The surface this binder covers is mostly helical. Residues Pro111 to Ser126 of the target offer a face of Val115, Leu118, Val122 and Ile125, interrupted by polar Gln114, Glu116, Ser119 and Ser123. Strand residues Leu55 and Leu106 lie alongside, and a loop from His90 to Ile96 forms one edge. The target is the galactitol-specific IIA component of a PTS system from Anaerostipes. The poses and the outcomes told here are all computed; nobody has measured binding.

Target sequence: MEQIFREDFIWLDETFKDRDQFFEVIGNRLCEKGTVKESFADALKKREEVYPTGLKTEAFEIAIPHTDVEHVNEASISFVRFKEPVLFSHMGEPEIQVNAKFAFVLGVKEPSQQVEVLSTLVSLISDEHEMKQLKVLQSPEQISTLLNQFFTDHM

The 86-residue minibinder lays its first and third helices on this surface. Each trial is compared with the incumbent, the best design so far, which at first is this one.

Starting binder sequence: MRRRRERRRLLGVLKKLASLMGVEAIVEEDEDGVDIYLRRSRGSRSSRRSGLRPQHVAYFPLEEFEEDPFTIFERFLKPLRKFLKQ

Co-folded model of the target and the binder:
């Protein structure tokens, strides 16, 4: 199976002014890699305003930003660990603040892949041990290995 | 046929996400569509009474699951948000 979590799509201990700057930066990086269109960053911003993706889990808070498939050229998932939490709204209760420690930016097109990714991500964020590992691992290689193994085991 | 497996997985995702929000989602599929029932699953013995009977909150025709899964996901969130405001 092709690796879903490539090392060059993993960014650790990044700092962003706010959520919109995060989306601009990540969208531009992905666009430069050719995996998304120039429209992806703005589409993320607009969609997040209507359908927030912030979640509270047993370990800590995260977000799973995504947008319409038309903005995606090639499938990728980006893992971003924030040095300082980035503020999101809660997926179910938009008035609730979510101080996201991680973001999983989803850039997948195929319906079966979208379902698989969502299913496996929900299992991952519910696994306190794995989430704690993602907080402390120091290299994109270690993060990539952990995530790809988890996805292989749960697919 | 391939859509049935994807639909069941997506419904499983929706149930897990509801659970993270303190909500039990009960999904009943028949030949024409999917009914969604919700109840709070939280905490104390006193909150148990408010969750005794699941509330019917949505019906999705099977044709709706032909849409992009992210779009179907968004459509589930609407009744979930409404329920959480109660």
């Amino acid at each position: 199976m092709e690796q879903i979590f490539r090392e060059d799509f993993i960014w650790l201990d990044e700092t962003f002014k706010d959520r919109d700057q995060f989306f601009e930066v990540i969208g531009n990086r992905l666009c430069e890699k050719g995996t998304v269109k120039e429209s992806f960053a703005d589409a993320l911003k607009k969609r997040e305003e209507v359908y927030p993706t912030g979640l509270k889990t047993e370990a800590f808070e995260i977000a799973i930003p995504h947008t319409d498939v038309e903005h995606v050229n090639e499938a990728s998932i980006s893992f971003v660990r924030f040095k300082e939490p980035v503020l999101f709204s809660h997926m179910g209760e938009p008035e609730i603040q979510v101080n996201a420690k991680f973001a999983f930016v989803l850039g997948v097109k195929e319906p079966s892949q979208q379902v698989e990714v969502l299913s496996t991500l929900v299992s991952l964020i519910s696994d306190e041990h794995e989430m704690k590992q993602l907080k402390v691992l120091q290299s994109p290689e270690q993060i990539s290995t952990l995530l790809n193994q988890f996805f292989t085991d749960h697919m | 046929m391939r859509r049935r497996r994807e639909r069941r997985r997506l419904l499983g995702v929706l149930k897990k996400l509801a659970s993270l929000m303190g909500v039990e989602a009960i999904v009943e599929e028949d030949e024409d569509g999917v009914d969604i029932y919700l109840r709070r699953s939280r905490g104390s013995r006193s909150s148990r009474r408010s969750g005794l009977r699941p509330q019917h909150v949505a019906y999705f025709p099977l044709e709706e699951f032909e849409e992009d899964p992210f779009t179907i996901f968004e459509r589930f969130l609407k009744p979930l948000r409404k329920f959480l405001k109660q």

Trial 1 puts isoleucine in place of Phe70 and histidine in place of Leu77, both on the third helix. Phe70 packs against the target's His66, Leu106, Val108, Gln114 and Leu118, and its backbone hydrogen-bonds to Gln114; Leu77 rests on Met91. If the binder is given this pair, it will likely bind the target far worse, so the incumbent stays. Ile70 keeps only His66 and Gln114, without the backbone bond, while His77 touches Tyr51 and Met91. The smaller, non-aromatic Ile70 probably fills the site less well, though the trial doesn't separate the two replacements.

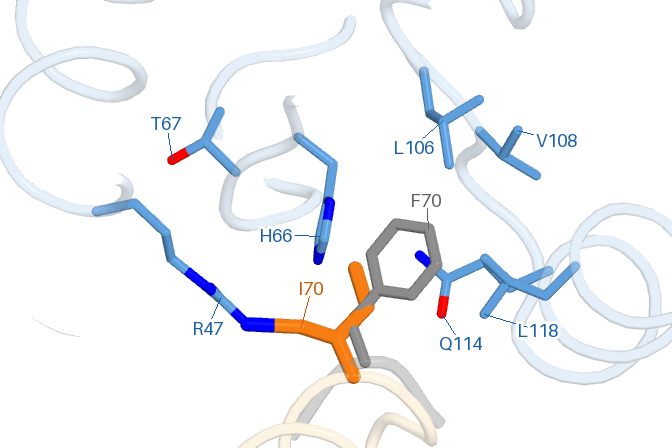
Isoleucine in place of the binder's Phe70, near the target's His66, Leu106, Gln114 and Leu118; the old side chain is gray, the new one orange and the target's residues blue. Here and below, any dashes link polar atoms that lie close in one sampled model; some don't hold up in repeat predictions, and the text doesn't count them.

Trial 2 puts lysine in place of Arg9 and tyrosine in place of Met21, both on the first helix. Arg9 packs on the target's Val115 and forms a salt bridge with Glu116; Met21 covers His90, Met91 and Gly92. The model says the pair weakens the interface with the target, and the incumbent stays. Lys9 keeps both of the old contacts. Tyr21 leaves the loop for Thr57 and the backbone of Lys56, and the binder's Leu17 loses Leu55 and Val122. Since lysine preserves the charge, the lost packing elsewhere is the likelier cause.

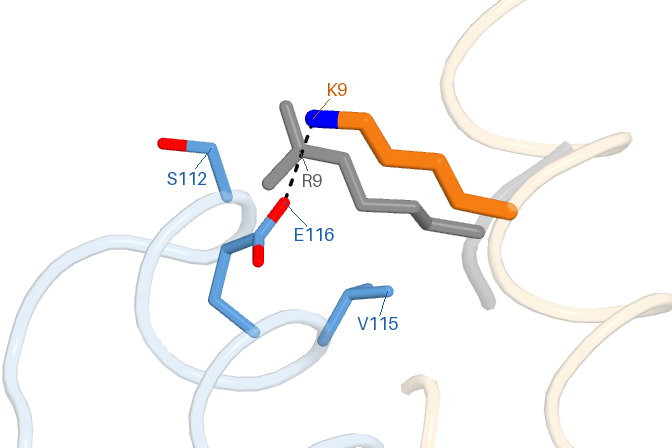
Lysine in place of the binder's Arg9, beside the target's Val115 and Glu116.

Trial 3 combines isoleucine in place of Leu10, arginine in place of Leu17 and tyrosine in place of Lys85. Leu10 only grazes the target's Val115 and Leu118, Leu17 packs on Leu55 and Val122, and Lys85 has no steady contact. Together these replacements are predicted to weaken binding to the target severely; the incumbent stays. The binder shifts, and Met21 loses the His90 to Gly92 loop. Ile10 sits on Val115, Arg17 keeps Val122 and hydrogen-bonds to Ser126, and Tyr85 still finds nothing. A charged side chain probably suits the greasy ground under Leu17 poorly.

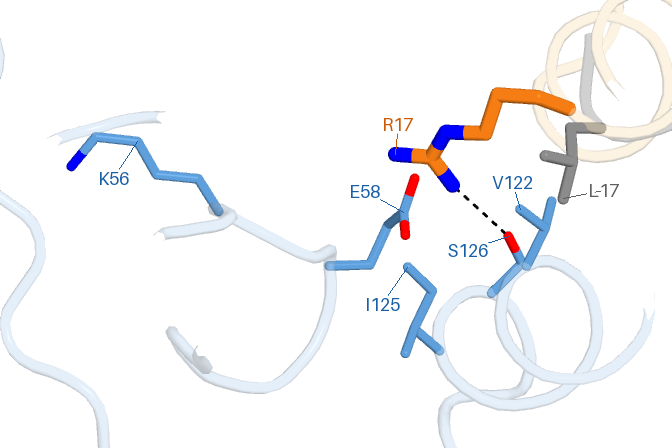
Arginine in place of the binder's Leu17, with the target's Val122, Ile125 and Ser126.

Trial 4 brings arginine in place of Pro69, phenylalanine in place of Glu74 and isoleucine in place of Lys85. Pro69 packs on the target's Pro111, Gln114 and Val115. Glu74 touches Tyr51 and pairs with Arg47, though the target's like-charged Asp68 is close; Lys85 is idle. If the binder is given all three, it will likely bind the target far worse, and the incumbent stays. The model finds no reliable placement, so there are no new contacts to read. One plausible cost is the salt bridge to Arg47, which phenylalanine cannot form.

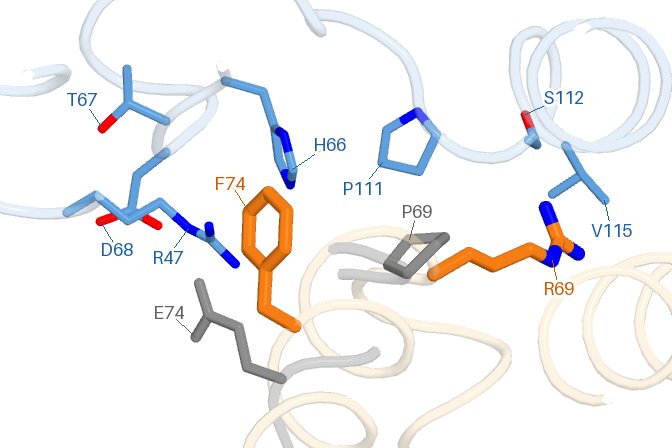
Phenylalanine in place of the binder's Glu74 and arginine in place of its Pro69, near the target's Arg47, Pro111 and Val115.

Trial 5 puts aspartate in place of Glu6 and isoleucine in place of Lys16. Glu6 packs on the target's Ser112; Lys16 lies on Val122 and hydrogen-bonds to Ser123. The model says this pair greatly weakens the interface with the target, leaving the incumbent in place. Asp6 merely grazes Ser112 and Val115, and Ile16 keeps Val122 but not the hydrogen bond. The pose also moves, costing the binder's Asp68, Pro69 and Phe70 their contacts with Gln114. Isoleucine's inability to hydrogen-bond to Ser123 may contribute.

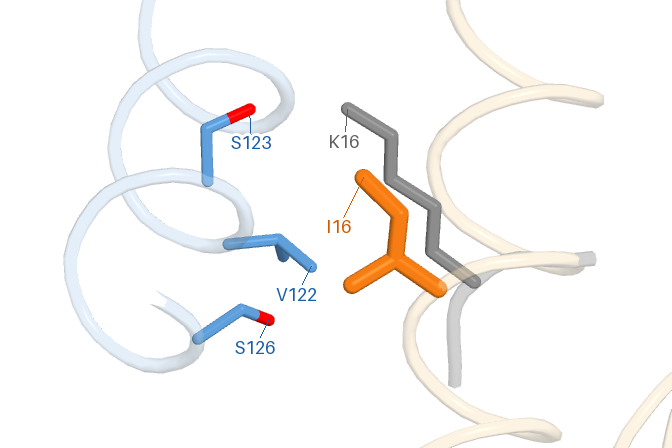
Isoleucine in place of the binder's Lys16, with the target's Val122 and Ser123.

Trial 6 joins lysine in place of Arg9, methionine in place of Leu10 and tyrosine in place of Leu17. As before, Arg9 pairs with the target's Glu116 and packs on Val115, Leu10 grazes Val115 and Leu118, and Leu17 packs on Leu55 and Val122. The three together are predicted to strengthen binding to the target, and this design becomes the incumbent. Lys9 keeps the salt bridge and adds Ser119, Met10 packs on Leu118, and Tyr17 covers Val122 and Ile125. The pose shifts: Val13 gains Val122, while Met21 gives up the His90 to Gly92 loop. Tyrosine's large aromatic ring probably suits Val122 and Ile125, but the gain belongs to the trio.

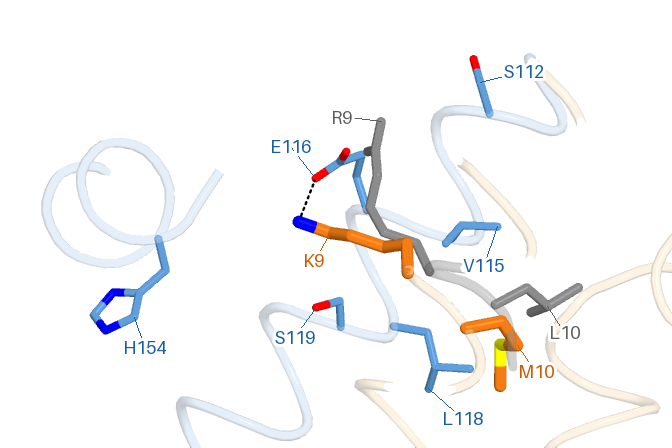
Lysine in place of the binder's Arg9 and methionine in place of its Leu10, near the target's Val115, Glu116, Leu118 and Ser119.

Trial 7 tries glutamine in place of Val13, aspartate in place of Tyr17 and tryptophan in place of Pro69. In the incumbent, Val13 packs on the target's Leu118, Ser119 and Val122, Tyr17 on Val122 and Ile125, and Pro69 on Gln114 and Val115. If the binder is given these replacements, it will likely bind the target far worse; the incumbent stays. No trustworthy pose emerges. Putting a negative charge where Tyr17 meets Val122 and Ile125 is a likely part of the problem.

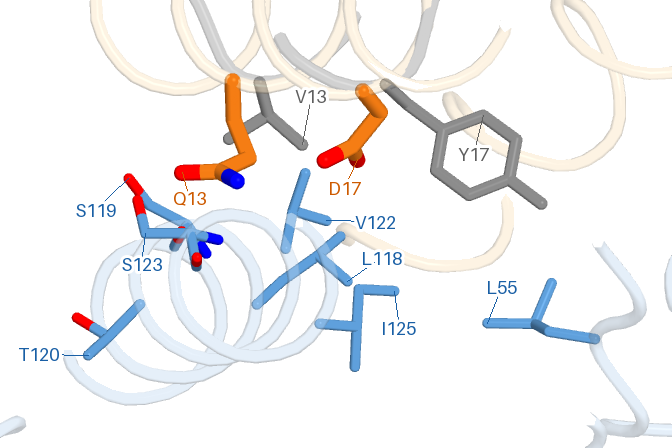
Aspartate in place of the binder's Tyr17 and glutamine in place of its Val13, near the target's Leu118, Val122 and Ile125.

Trial 8 puts alanine in place of Val13 and lysine in place of Glu74. Val13 has the contacts just described; Glu74 now packs on the target's Met91 and Gly92. The model says the pair greatly weakens the interface with the target, and the incumbent stays. Ala13 loses Leu118, and Lys74 retains only Met91. Tyr17 gains a hydrogen bond to the backbone of Lys56, but both it and Lys16 come away from Val122. Alanine's smaller side chain probably leaves the helix less well packed.

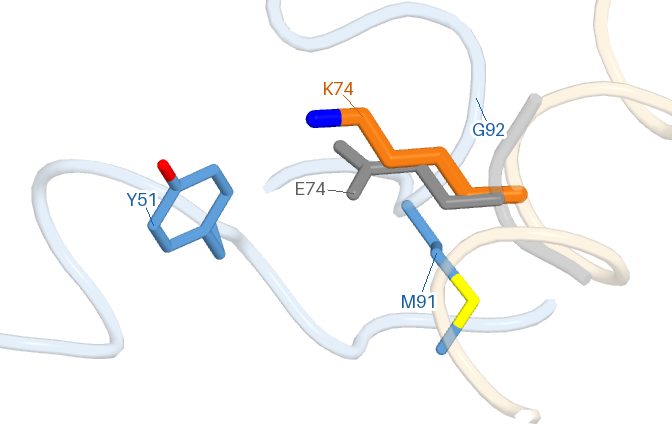
Lysine in place of the binder's Glu74, near the target's Met91 and Gly92.

Trial 9 combines glutamine in place of Lys9, alanine in place of Val13 and isoleucine in place of Phe73. Lys9 pairs with the target's Glu116, Val13 packs on Leu118, Ser119 and Val122, and Phe73 spans Leu55, Met91, Leu118 and Val122. Together they are predicted to weaken binding to the target severely, and the incumbent stays. Gln9 grazes Val115 and Glu116, Ala13 holds only Ser119, and Ile73 grazes Leu118. The pose shifts as well. Uncharged glutamine cannot replace the salt bridge, and the two smaller side chains likely give up packing.

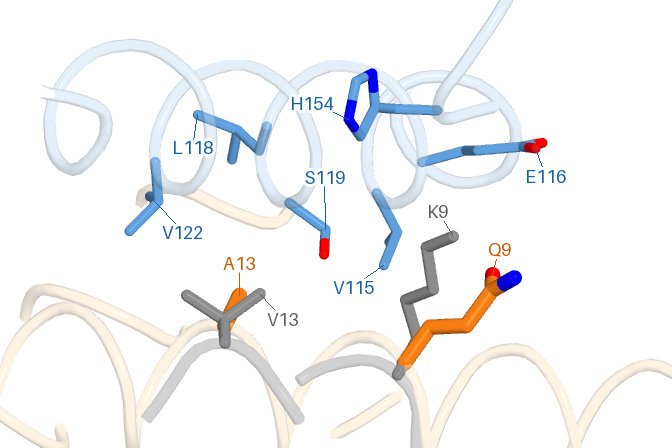
Glutamine in place of the binder's Lys9 and alanine in place of its Val13, near the target's Glu116, Leu118 and Val122.

Trial 10 puts phenylalanine in place of Lys9, asparagine in place of Lys16 and histidine in place of Asp68. Lys9 pairs with the target's Glu116, Lys16 packs on Val122 and hydrogen-bonds to Ser123, and the binder's Asp68 grazes Arg47 and Gln114. If the binder is given this set, it will likely bind the target far worse, and the incumbent stays. The model cannot place the variant with confidence. Phenylalanine has no charge to offer Glu116, which may matter here.

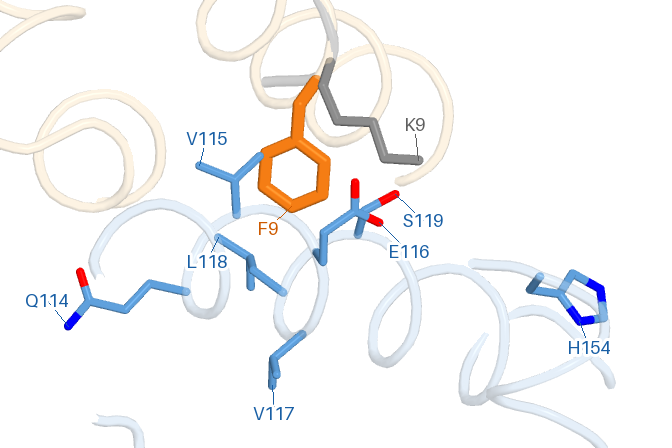
Phenylalanine in place of the binder's Lys9, near the target's Val115, Glu116 and Ser119.

Trial 11 puts arginine in place of Glu6 and tyrosine in place of Phe73. Glu6 packs on the target's Ser112, and Phe73 spans Leu55, Met91, Leu118 and Val122. The model says the pair greatly weakens the interface with the target; the incumbent stays. Arg6 moves to Pro111 and Val115, while Tyr73 keeps Met91 and Leu118 but loses Leu55 and Val122. Glu74 regains its salt bridge with Arg47, yet Val13 loses Val122 and Tyr17 loses Ile125. Tyrosine's added hydroxyl may be unwelcome among these greasy residues.

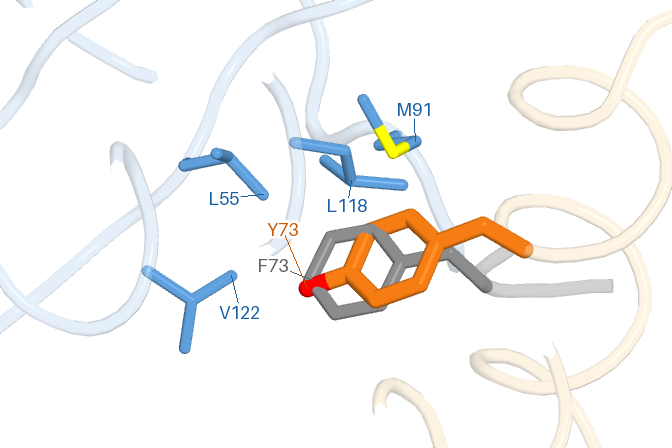
Tyrosine in place of the binder's Phe73, with the target's Leu55, Met91, Leu118 and Val122.

Trial 12 brings threonine in place of Lys9, histidine in place of Val13 and threonine in place of Glu74. Lys9 pairs with the target's Glu116, Val13 packs on Leu118, Ser119 and Val122, and Glu74 touches Met91 and Gly92. Together they are predicted to weaken binding to the target severely, so the incumbent stays. The computed pose is too uncertain to interpret. Threonine at position 9 is short and uncharged, so losing the pairing with Glu116 is a reasonable suspect.

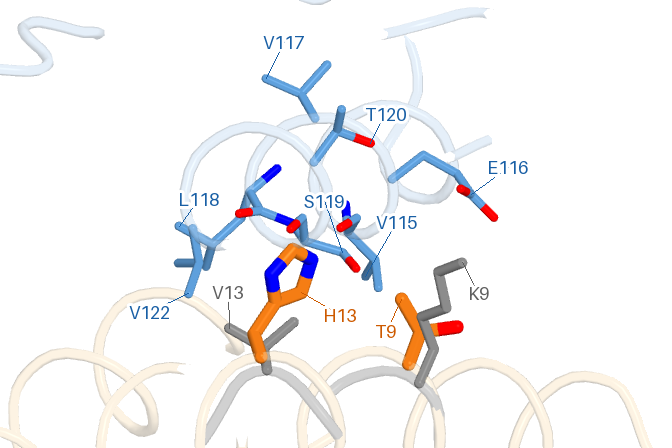
Histidine in place of the binder's Val13 and threonine in place of its Lys9, near the target's Glu116, Leu118 and Val122.

Trial 13 puts leucine in place of Met10 and glutamate in place of Arg81. Met10 packs on the target's Leu118; Arg81 touches Ile96 and forms a salt bridge with Glu93. If the binder is given this pair, it will likely bind the target about equally well, and the incumbent stays. Leu10 only grazes Val115 and Leu118. Glu81 still touches Glu93, now a like charge, but hydrogen-bonds to His90, which may offset the lost salt bridge.

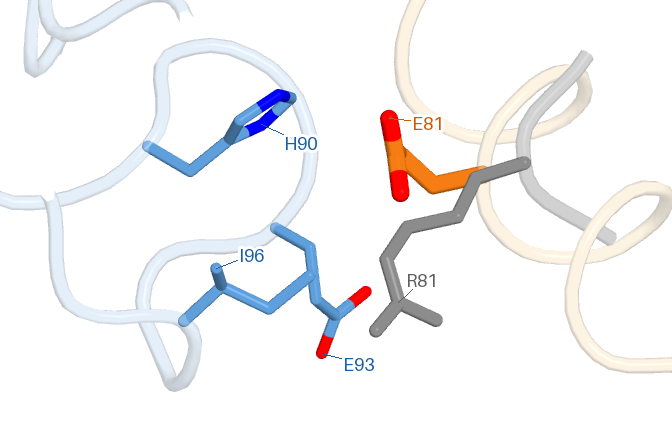
Glutamate in place of the binder's Arg81, with the target's His90, Glu93 and Ile96.

Trial 14 puts threonine in place of Val13 and valine in place of Leu77. Val13 packs on the target's Leu118, Ser119 and Val122; Leu77 rests on Met91. The model says the pair strengthens the interface with the target, and this design becomes the incumbent. Thr13 keeps all of Val13's contacts and adds a hydrogen bond to Ser119, and Val77 keeps Met91. Threonine is close to valine in size but carries a hydroxyl, which probably helps beside Ser119; the effect of Val77 isn't isolated.

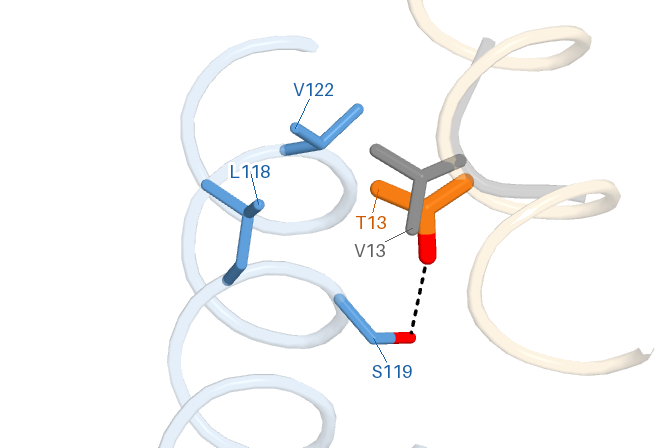
Threonine in place of the binder's Val13, with the target's Leu118, Ser119 and Val122.

Trial 15 puts glutamine in place of Phe70, asparagine in place of Phe73 and threonine in place of Lys78. Phe70 packs on the target's His66, Leu106, Gln114 and Leu118, Phe73 on Leu55, Met91, Leu118 and Val122, and Lys78 on Gly92. Together they are predicted to weaken binding to the target severely; the incumbent stays. No dependable pose results. Swapping two aromatic rings for polar side chains likely costs much of the greasy packing.

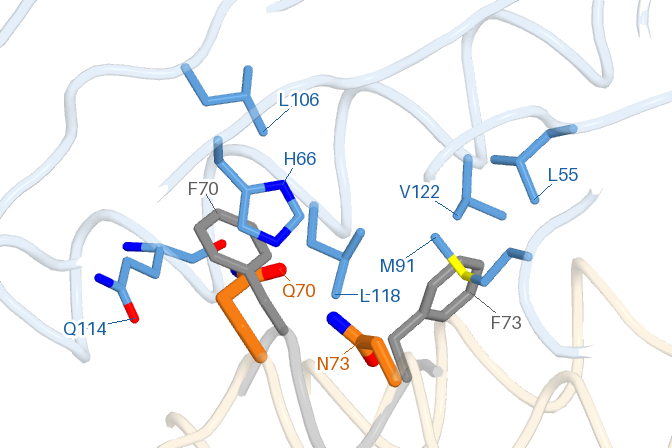
Glutamine in place of the binder's Phe70 and asparagine in place of its Phe73, near the target's Leu55, Leu106, Leu118 and Val122.

Trial 16 combines arginine in place of Leu20, tyrosine in place of Phe70 and leucine in place of Glu74. Leu20 packs on the target's Thr57, Ile125 and Ser126, Phe70 on His66, Leu106, Gln114 and Leu118, and Glu74 on Met91. If the binder is given these three, it will likely bind the target far worse, and the incumbent stays. Again the model commits to no clear arrangement. A charge set against Ile125 is one plausible fault.

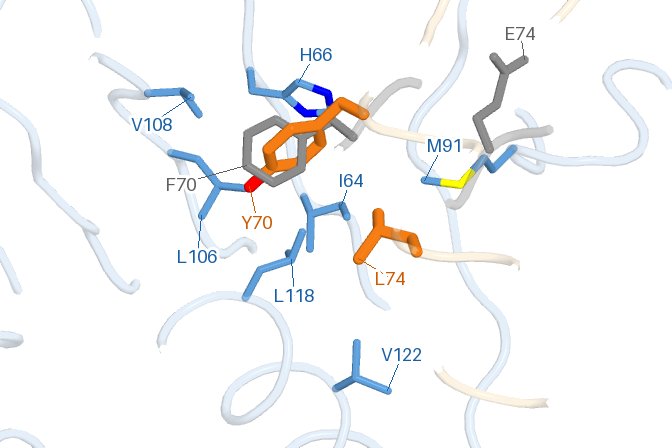
Tyrosine in place of the binder's Phe70 and leucine in place of its Glu74, near the target's His66, Met91, Leu106 and Leu118.

Trial 17 puts proline in place of Lys16, tyrosine in place of Val77 and isoleucine in place of Lys85. Lys16 packs on the target's Val122 and Ser123, Val77 on Met91, and Lys85 forms a salt bridge with Glu93. The model says the set greatly weakens the interface with the target, and the incumbent stays. The variant's pose is left unresolved. Proline tends to disrupt a helix, and position 16 lies within one, so that is a likely contributor.

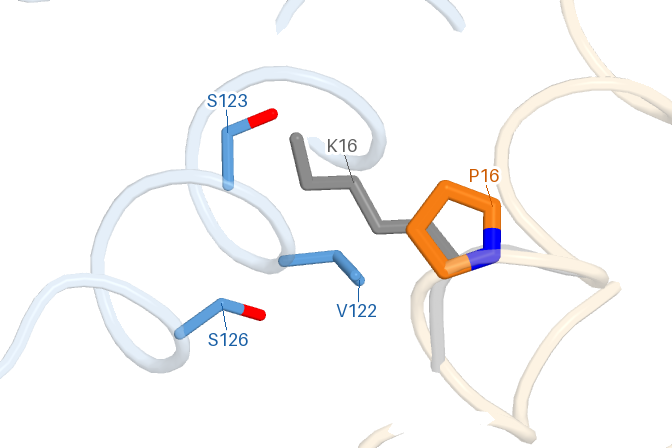
Proline in place of the binder's Lys16, near the target's Val122 and Ser123.

The best design overall is therefore the one from trial 14. It differs from the start by Lys9, Met10, Thr13, Tyr17 and Val77, and is predicted to bind better than the start, with a confidently modelled interface.

Best binder sequence: MRRRRERRKMLGTLKKYASLMGVEAIVEEDEDGVDIYLRRSRGSRSSRRSGLRPQHVAYFPLEEFEEDPFTIFERFVKPLRKFLKQ

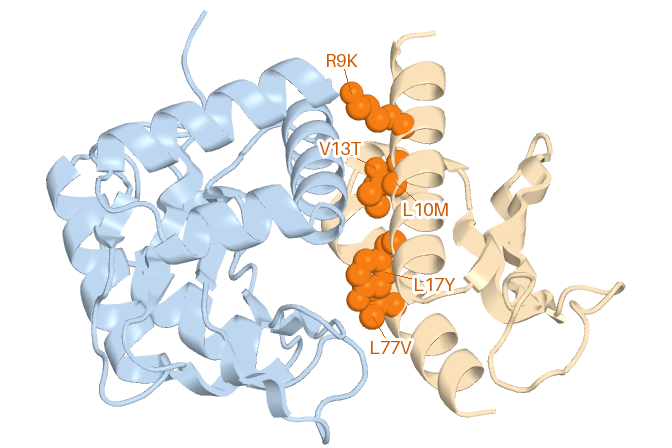
The whole complex of the best design, target pale blue and binder pale orange, with the side chains that differ from the start as orange spheres.

For this target, the predictions favor a binder that keeps large aromatic side chains against the greasy center. Phenylalanine at 70 and 73 meets Leu55, Leu106, Leu118 and Val122 there, and every set that replaces either one, even with tyrosine, fares far worse. Tyrosine does appear in the better designs at position 17, over Val122 and Ile125, where sets carrying arginine or aspartate do badly. Position 13 favors a compact, branched side chain: valine serves, and threonine may add a hydrogen bond to Ser119, whereas sets with alanine, glutamine or histidine fall behind.

Around that center, charge matters. Position 9 wants a positive side chain facing Glu116, and position 16 seems best left as lysine beside Val122 and Ser123. Glutamate at 74 and proline at 69 also look worth keeping, though the contacts explain the former only partly. Position 77 tolerates valine on Met91, and positions 10 and 81 look more forgiving, judging by one paired trial. The things to avoid are charge against Val122 and Ile125, lost aromatic rings at 70 and 73, and proline within the first helix. Most of these replacements were tried in company, so each lesson about a single position remains an inference.